Scientist: The target is a YhbY family RNA-binding protein from a Candidatus Woesearchaeota archaeon, possibly just one domain of it.

Target sequence: MDERIKALRAKAKHLSPVLQIGKNGVQAGTIDLISRELDARELIKVKMLPSALPENASKSDRRAIAQKIAEATHSVVVEQVGNVIVLHRT

Starting nanobody, numbered sequentially along the chain: QVQLQESGGGSVQAGGSLKLSCAASGRTFSTLDVGWFRQAPGQDREFVATILPLGYTFYADSVKGRFTISRDNAKNTGYLQMNSLKPEDTAVYYCAASSGRYITSSGRYRYWGQGTQVTVSS

The two are predicted to dock like this:
Amino acid sequence: MDERIKALRAKAKHLSPVLQIGKNGVQAGTIDLISRELDARELIKVKMLPSALPENASKSDRRAIAQKIAEATHSVVVEQVGNVIVLHRT
Amino acid sequence: QVQLQESGGGSVQAGGSLKLSCAASGRTFSTLDVGWFRQAPGQDREFVATILPLGYTFYADSVKGRFTISRDNAKNTGYLQMNSLKPEDTAVYYCAASSGRYITSSGRYRYWGQGTQVTVSS
């Protein structure tokens, strides 16, 4: 594991989610909000509520959401565990 | 530099379909977010849809399920398929491109086409 990624994950342990993704999913407005938080904080945590996920969501479903967000915000997924996504500004 | 040219606009009756094209000149097209915006008379320019380099898409709520954005990077062309058109869709449609991090704000898009008129009659 990259030592930089290890350090970012360690920092992320102390973060509260800056926003939650709910029943409306990842909308265009959601992307702009996340980008604003990344511009301000560089490293953020986003939480997916169960309502943001398909019934019986898989690990690949959660990863797909994280990758879509990272692509749209021009950021990197530092960690995706459970319903939590950690993003870092590139 | 990237230059954008829209085509495919025109007049159609409500319930009809149109497909807009956005031809780009430049080899950086494949790395840009491609968006469509529209502006009706007396209104602000409104976000319609965007497609990212890897193919992820986002839509305004007003067009979801009716419009489909796509891109063909080999042809440096973006597309907006508009189905089930309504009179409220009447506007000038603009293609835009950005390497930015915001997708709904027209002020964050660097490159713009000249626009193509779409008119939907009752």

Colleague: All structures and effects here are computed rather than measured, with each outcome drawn from comparing how predicted interfaces score.

Scientist: What does F58I do? The binder's F58, in CDR2, rests against the target's A28, I31, K68 and A72.

Colleague: The variant scores far below the starting design, and no reliable binding arrangement is predicted. The broad ring probably covers this largely nonpolar patch in a way that the smaller, branched isoleucine cannot.

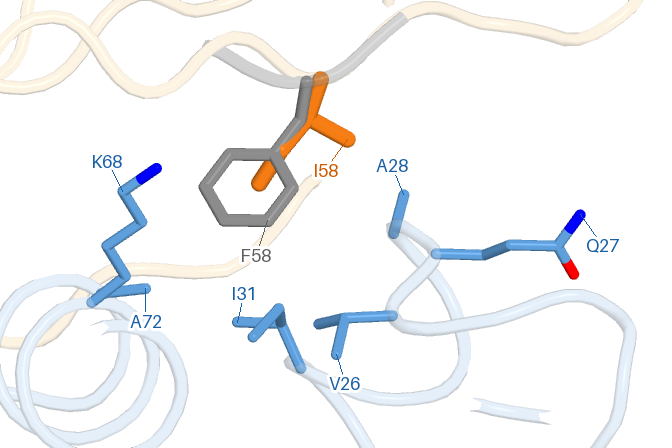
F58I near target A28, I31, K68 and A72, with the old side chain gray, the new one orange and target residues blue. Dashes in these pictures mark polar contacts in a single prediction; some don't hold up in repeat predictions, and the text doesn't count them.

Scientist: And S105P? The binder's S105, in CDR3, only grazes the target's D32.

Colleague: It lands far below the start, with the binder's placement uncertain. Serine offers little contact to lose, so the likelier cause is that proline restricts the backbone next to binder I103 and T104, which both hydrogen-bond to D32.

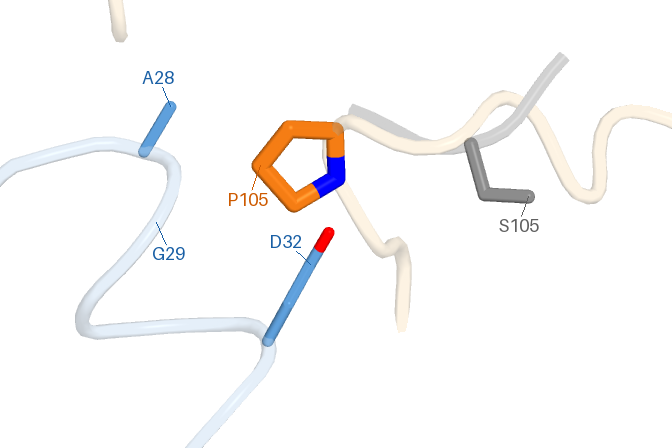
S105P laid onto the earlier design's pose, with target A28, G29 and D32.

Scientist: What about S105K, at that same serine beside the target's D32?

Colleague: This scores above the start and becomes the best design so far, so K105 is carried forward. The lysine also just brushes D32. Its positive charge may suit the acidic neighbor, but no salt bridge appears, and the contacts don't establish the reason.

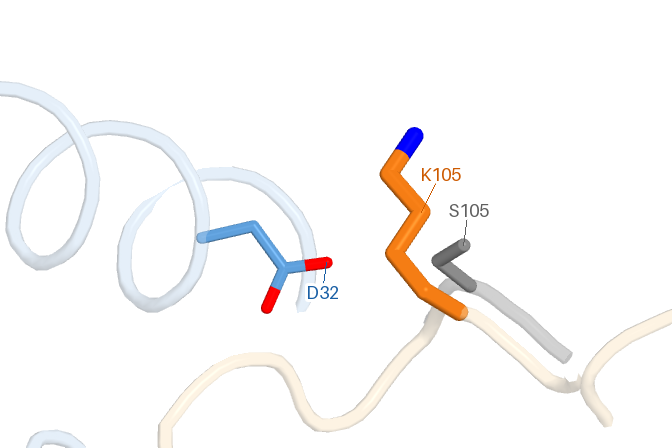
S105K beside target D32.

Scientist: How does I103L fare? The binder's I103, in CDR3, lies against target A28 and I31, and its backbone hydrogen-bonds to D32.

Colleague: It scores about level with the best design so far, and isoleucine stays. Leucine makes the same contacts, including the backbone bond. This spot seems to accept either shape of a similarly sized hydrophobic side chain.

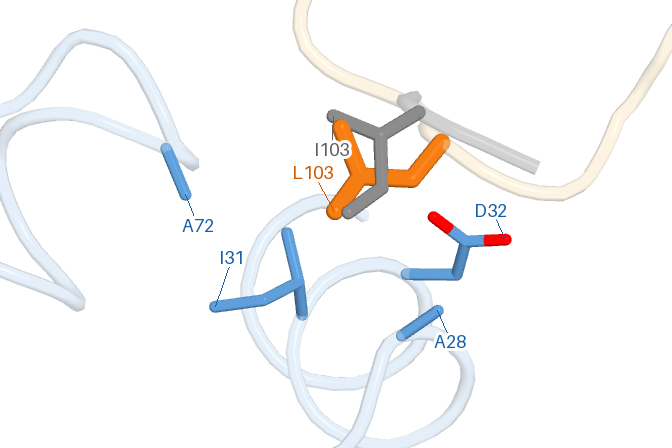
I103L with target A28, I31, D32 and A72.

Scientist: In CDR2, the binder's L54 leans on target E71 and hydrogen-bonds to it through the backbone. What happens with L54Y?

Colleague: The score falls below the best design so far. Tyrosine still touches E71, but the hydrogen bond is gone. Accommodating the ring may shift the loop out of the geometry that leucine allows.

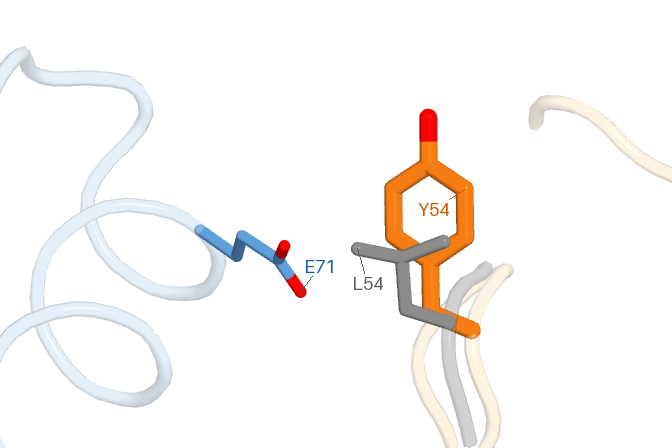
L54Y next to target E71.

Scientist: And R101E? The binder's R101, in CDR3, forms a salt bridge with target D39 and a backbone hydrogen bond to S35. It also lies against the like-charged target R89.

Colleague: That variant scores far below the best design so far, and its position on the target is unresolved. Glutamate might seem a good partner for R89, but it gives up the salt bridge and would repel D39. The pairing with D39 probably matters more.

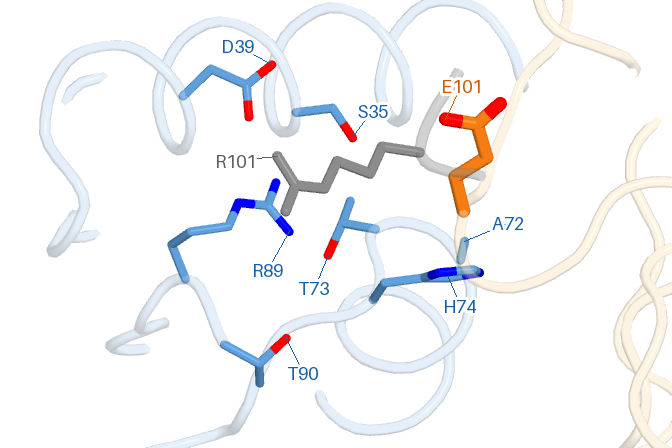
R101E laid onto the earlier design's pose, with target residues including S35, D39, H74 and R89.

Scientist: The binder's Y56, in CDR2, sits against target K68 and E71. What does Y56K give?

Colleague: A score far below the best design so far, with no dependable model of the complex. Lysine could in principle pair with E71, but it would also approach K68. It lacks the flat ring, too, which likely lies along the hydrocarbon portions of those side chains.

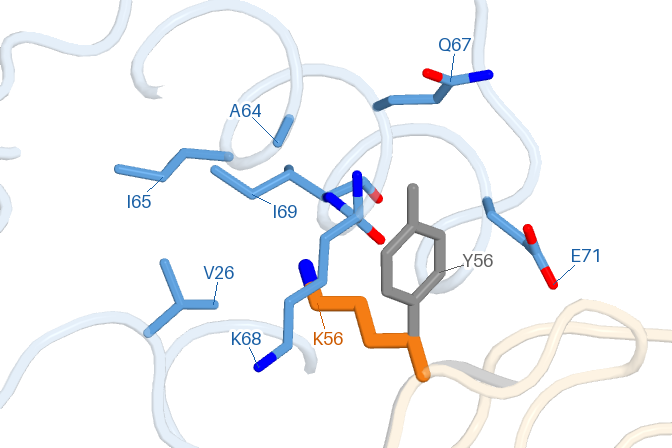
Y56K laid onto the earlier design's pose, with target residues including Q67, K68 and E71.

Scientist: What about Y102K? In CDR3, the binder's Y102 contacts target D32, S35 and R36, and hydrogen-bonds to D39 and the backbone of R36.

Colleague: It comes in far below the best design so far. Lysine still reaches D32 and S35, but loses the hydrogen bonds and the packing against R36, whose positive charge now sits near its own. Tyrosine probably fits because it offers surface and hydrogen bonding without a charge.

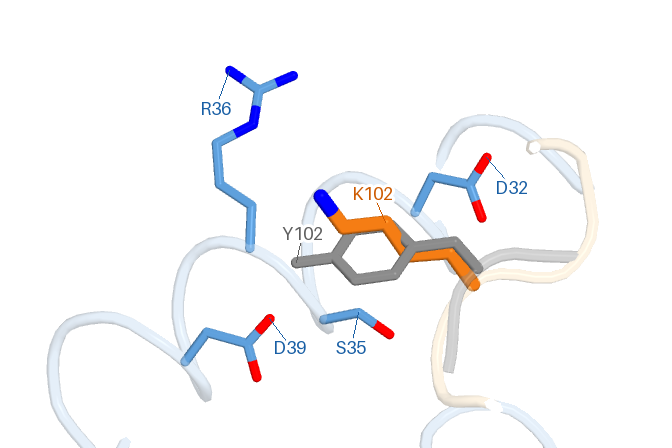
Y102K among target D32, S35, R36 and D39.

Scientist: Back at the binder's Y56, against target K68 and E71, how does Y56E compare?

Colleague: Far below the best design so far, and the prediction cannot place the binder with confidence. Glutamate could attract K68 but would repel E71. Since both charges fare poorly, loss of the ring is a plausible common cause.

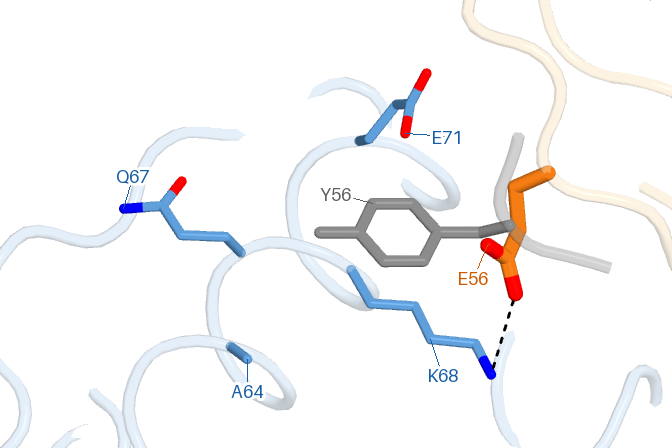
Y56E with target A64, Q67, K68 and E71.

Scientist: And Y56D, which puts a shorter acid in place of that tyrosine?

Colleague: This too scores far below the best design so far, without a trustworthy arrangement. Aspartate has glutamate's charge and even less surface to lay against target K68 and E71, which fits the same reading.

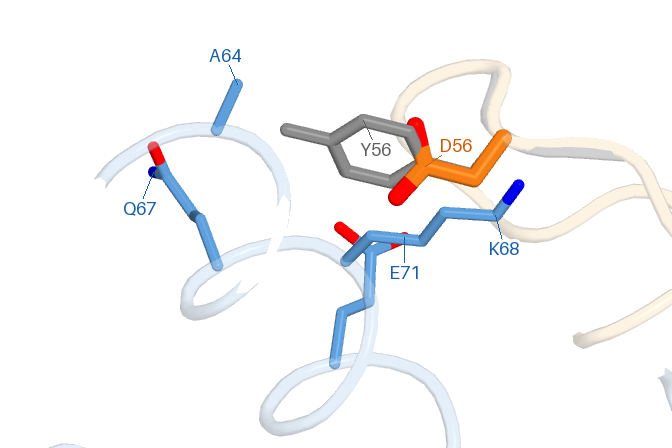
Y56D laid onto the earlier design's pose, with target A64, Q67, K68 and E71.

Scientist: What does L54R do at the binder leucine that touches and hydrogen-bonds to target E71?

Colleague: The score drops far below the best design so far, and the docking becomes uncertain. An opposite charge near E71 is evidently not enough. A long, flexible arginine may support the local fit less well than compact leucine.

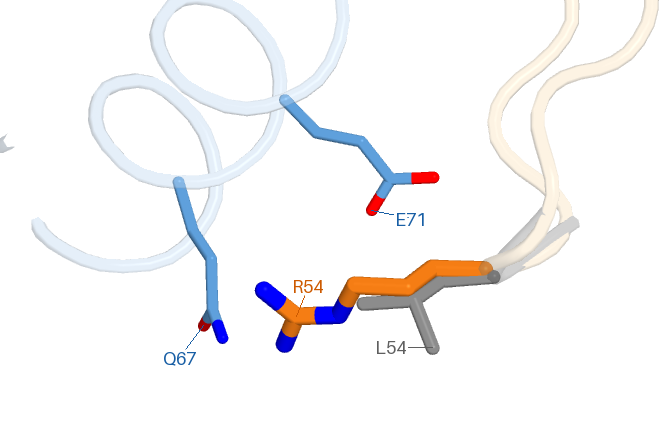
L54R laid onto the earlier design's pose, with target Q67 and E71.

Scientist: And L54M, keeping a hydrophobic side chain against the target's E71?

Colleague: Methionine scores far below the best design so far as well, with no firm placement. There are no reliable contacts to explain so large an effect from so mild a substitution. Taken with tyrosine and arginine, it suggests that leucine's particular shape matters.

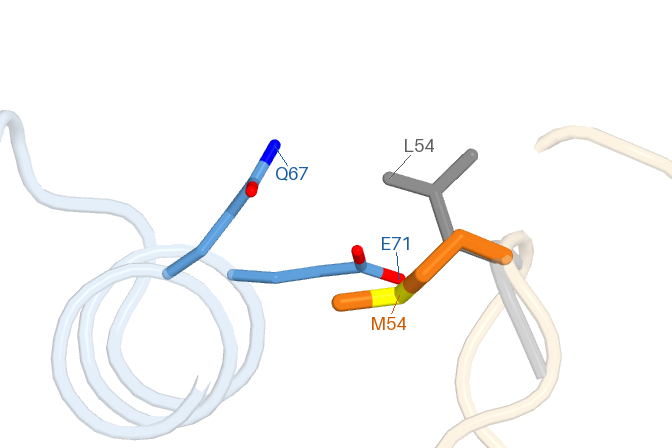
L54M laid onto the earlier design's pose, with target Q67 and E71.

Scientist: How about Y102D, replacing the binder tyrosine that spans target D32, S35, R36 and D39?

Colleague: It ends up far below the best design so far, and no convincing complex emerges. Aspartate would bring negative charge near D32 and D39. Like lysine, it also removes the ring and hydroxyl that appear to suit this helix face of mixed charges.

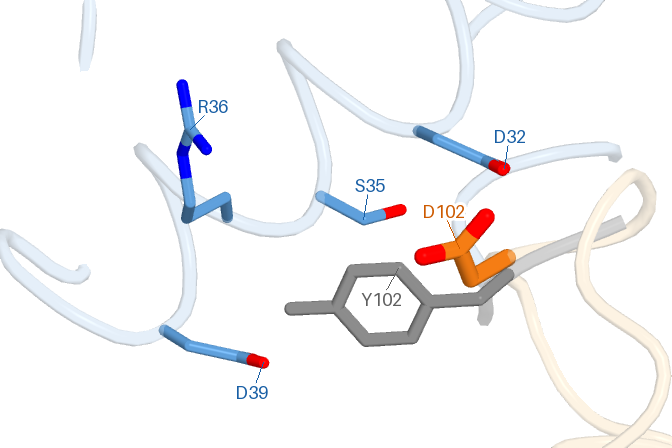
Y102D laid onto the earlier design's pose, with target D32, S35, R36 and D39.

Scientist: The binder's L52, in CDR2, nestles against target E71 and A72. What comes of L52P?

Colleague: The variant scores far below the best design so far, with its binding mode unclear. Proline has less reach and may also distort the loop carrying binder L54, Y56 and F58. This substitution cannot separate the two effects.

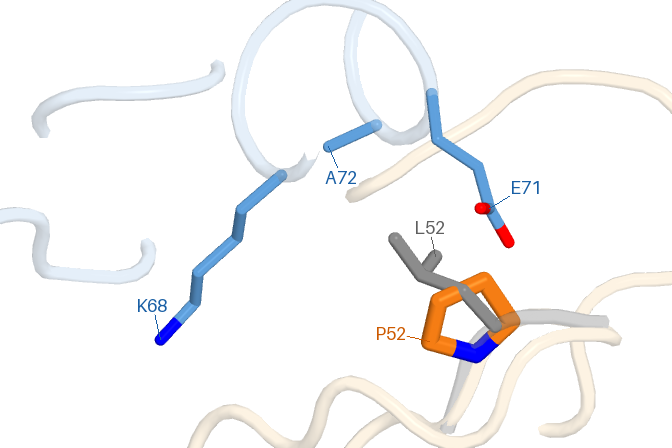
L52P laid onto the earlier design's pose, with target K68, E71 and A72.

Scientist: What about S99R? The binder's S99, in CDR3, has no consistent contact with the target.

Colleague: It scores above the best design so far and takes its place, so R99 is carried forward with K105. The arginine only skims target H74, but contacts change elsewhere. Binder F58 now reaches target Q27, binder K105 settles against target D32, and binder R101 gains a backbone-to-backbone hydrogen bond with target A72. Binder G100 loses its backbone bond to H74. The benefit may be indirect, through a reseating of CDR3.

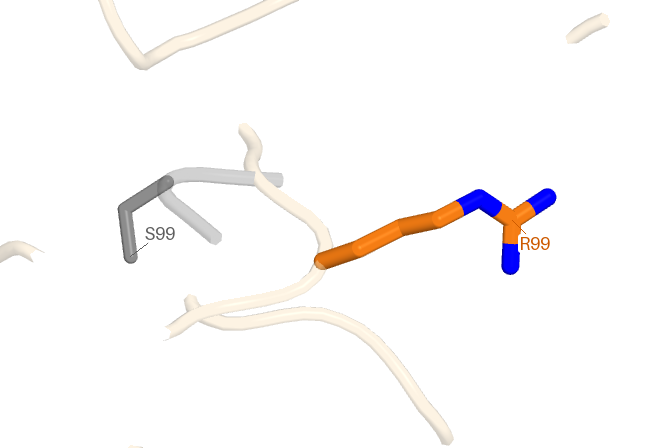
S99R with the old binder laid onto the new pose and no target residue close enough to be drawn.

Scientist: And P53N? The binder's P53, in CDR2, makes only glancing contact with target E71.

Colleague: That one scores below the best design so far. Asparagine has no lasting contact with the target. With so little direct contact lost, I suspect that proline's rigidity helps position its binder neighbors L52 and L54.

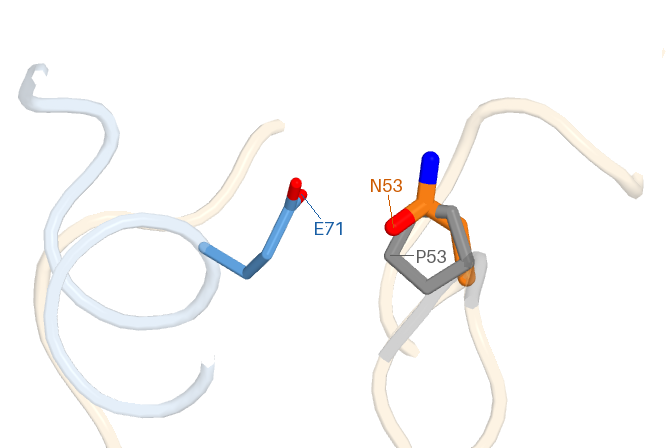
P53N near target E71.

Scientist: What does R101I do? The binder's R101 now bonds to target A72 through its backbone, besides its contacts with S35, D39 and R89.

Colleague: Isoleucine scores far below the best design so far, leaving the binder's position in doubt. It removes the like charge beside R89 but cannot form a salt bridge with D39. As with glutamate, losing arginine's reach and positive charge is the likely cost.

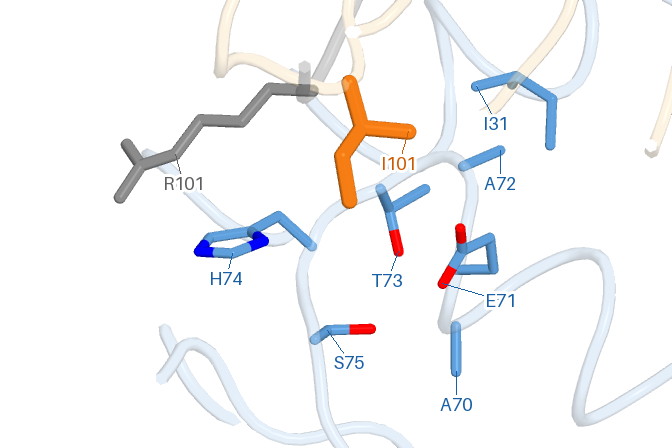
R101I laid onto the earlier design's pose, with target residues including I31, A72, T73 and H74.

Scientist: And K105R, where the binder's lysine now rests against target D32?

Colleague: The score is far below the best design so far. Arginine keeps the charge but makes only faint contact with D32. Positive charge alone therefore cannot account for lysine's advantage. The bulkier tip may fit poorly, though the contacts don't explain the size of the drop.

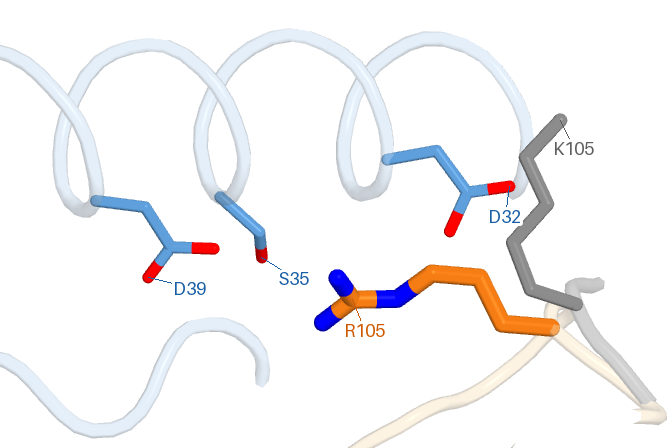
K105R with target D32, S35 and D39.

Scientist: Which design is best overall?

Colleague: The one carrying S105K and S99R. It scores far above the start, and its interface is predicted with confidence, though whether it really binds is unknown.

Final sequence: QVQLQESGGGSVQAGGSLKLSCAASGRTFSTLDVGWFRQAPGQDREFVATILPLGYTFYADSVKGRFTISRDNAKNTGYLQMNSLKPEDTAVYYCAASRGRYITKSGRYRYWGQGTQVTVSS

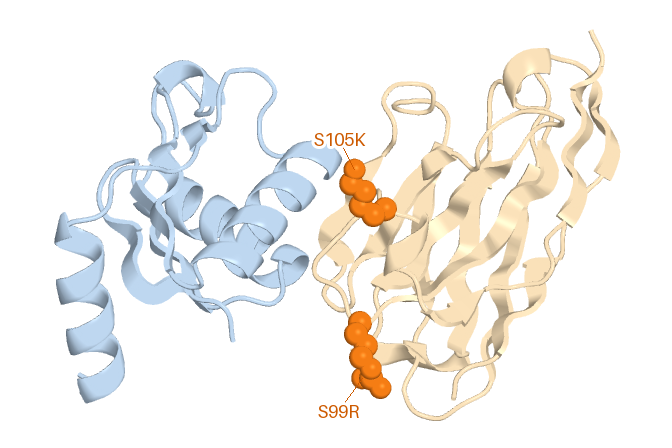
The whole final complex, with the target pale blue, the binder pale orange and the side chains that differ from the start as orange spheres.

Scientist: So what does this target want from a binder?

Colleague: The predictions favor aromatic and hydrophobic side chains in CDR2 against the target's helices. Binder F58 covers the patch around target A28, I31 and A72, Y56 lies along target K68 and E71, and leucines at 52 and 54 meet E71, probably with support from P53.

In CDR3, they favor arginine at 101 for target D39, and tyrosine at 102 across target D32, S35, R36 and D39. Position 103 takes isoleucine or leucine. Binder T104 hydrogen-bonds to target D32 and framework F47 touches target A28, but neither is tested by a substitution. The gains come at binder positions with little or no initial contact, from lysine at 105 and arginine at 99.

The predictions argue against swapping the tyrosines for charged residues, losing the arginine at 101 or the ring at 58, and putting proline at 52 or 105. Even conservative substitutions need caution, since methionine at 54 and arginine at 105 both score far below the residues they replace.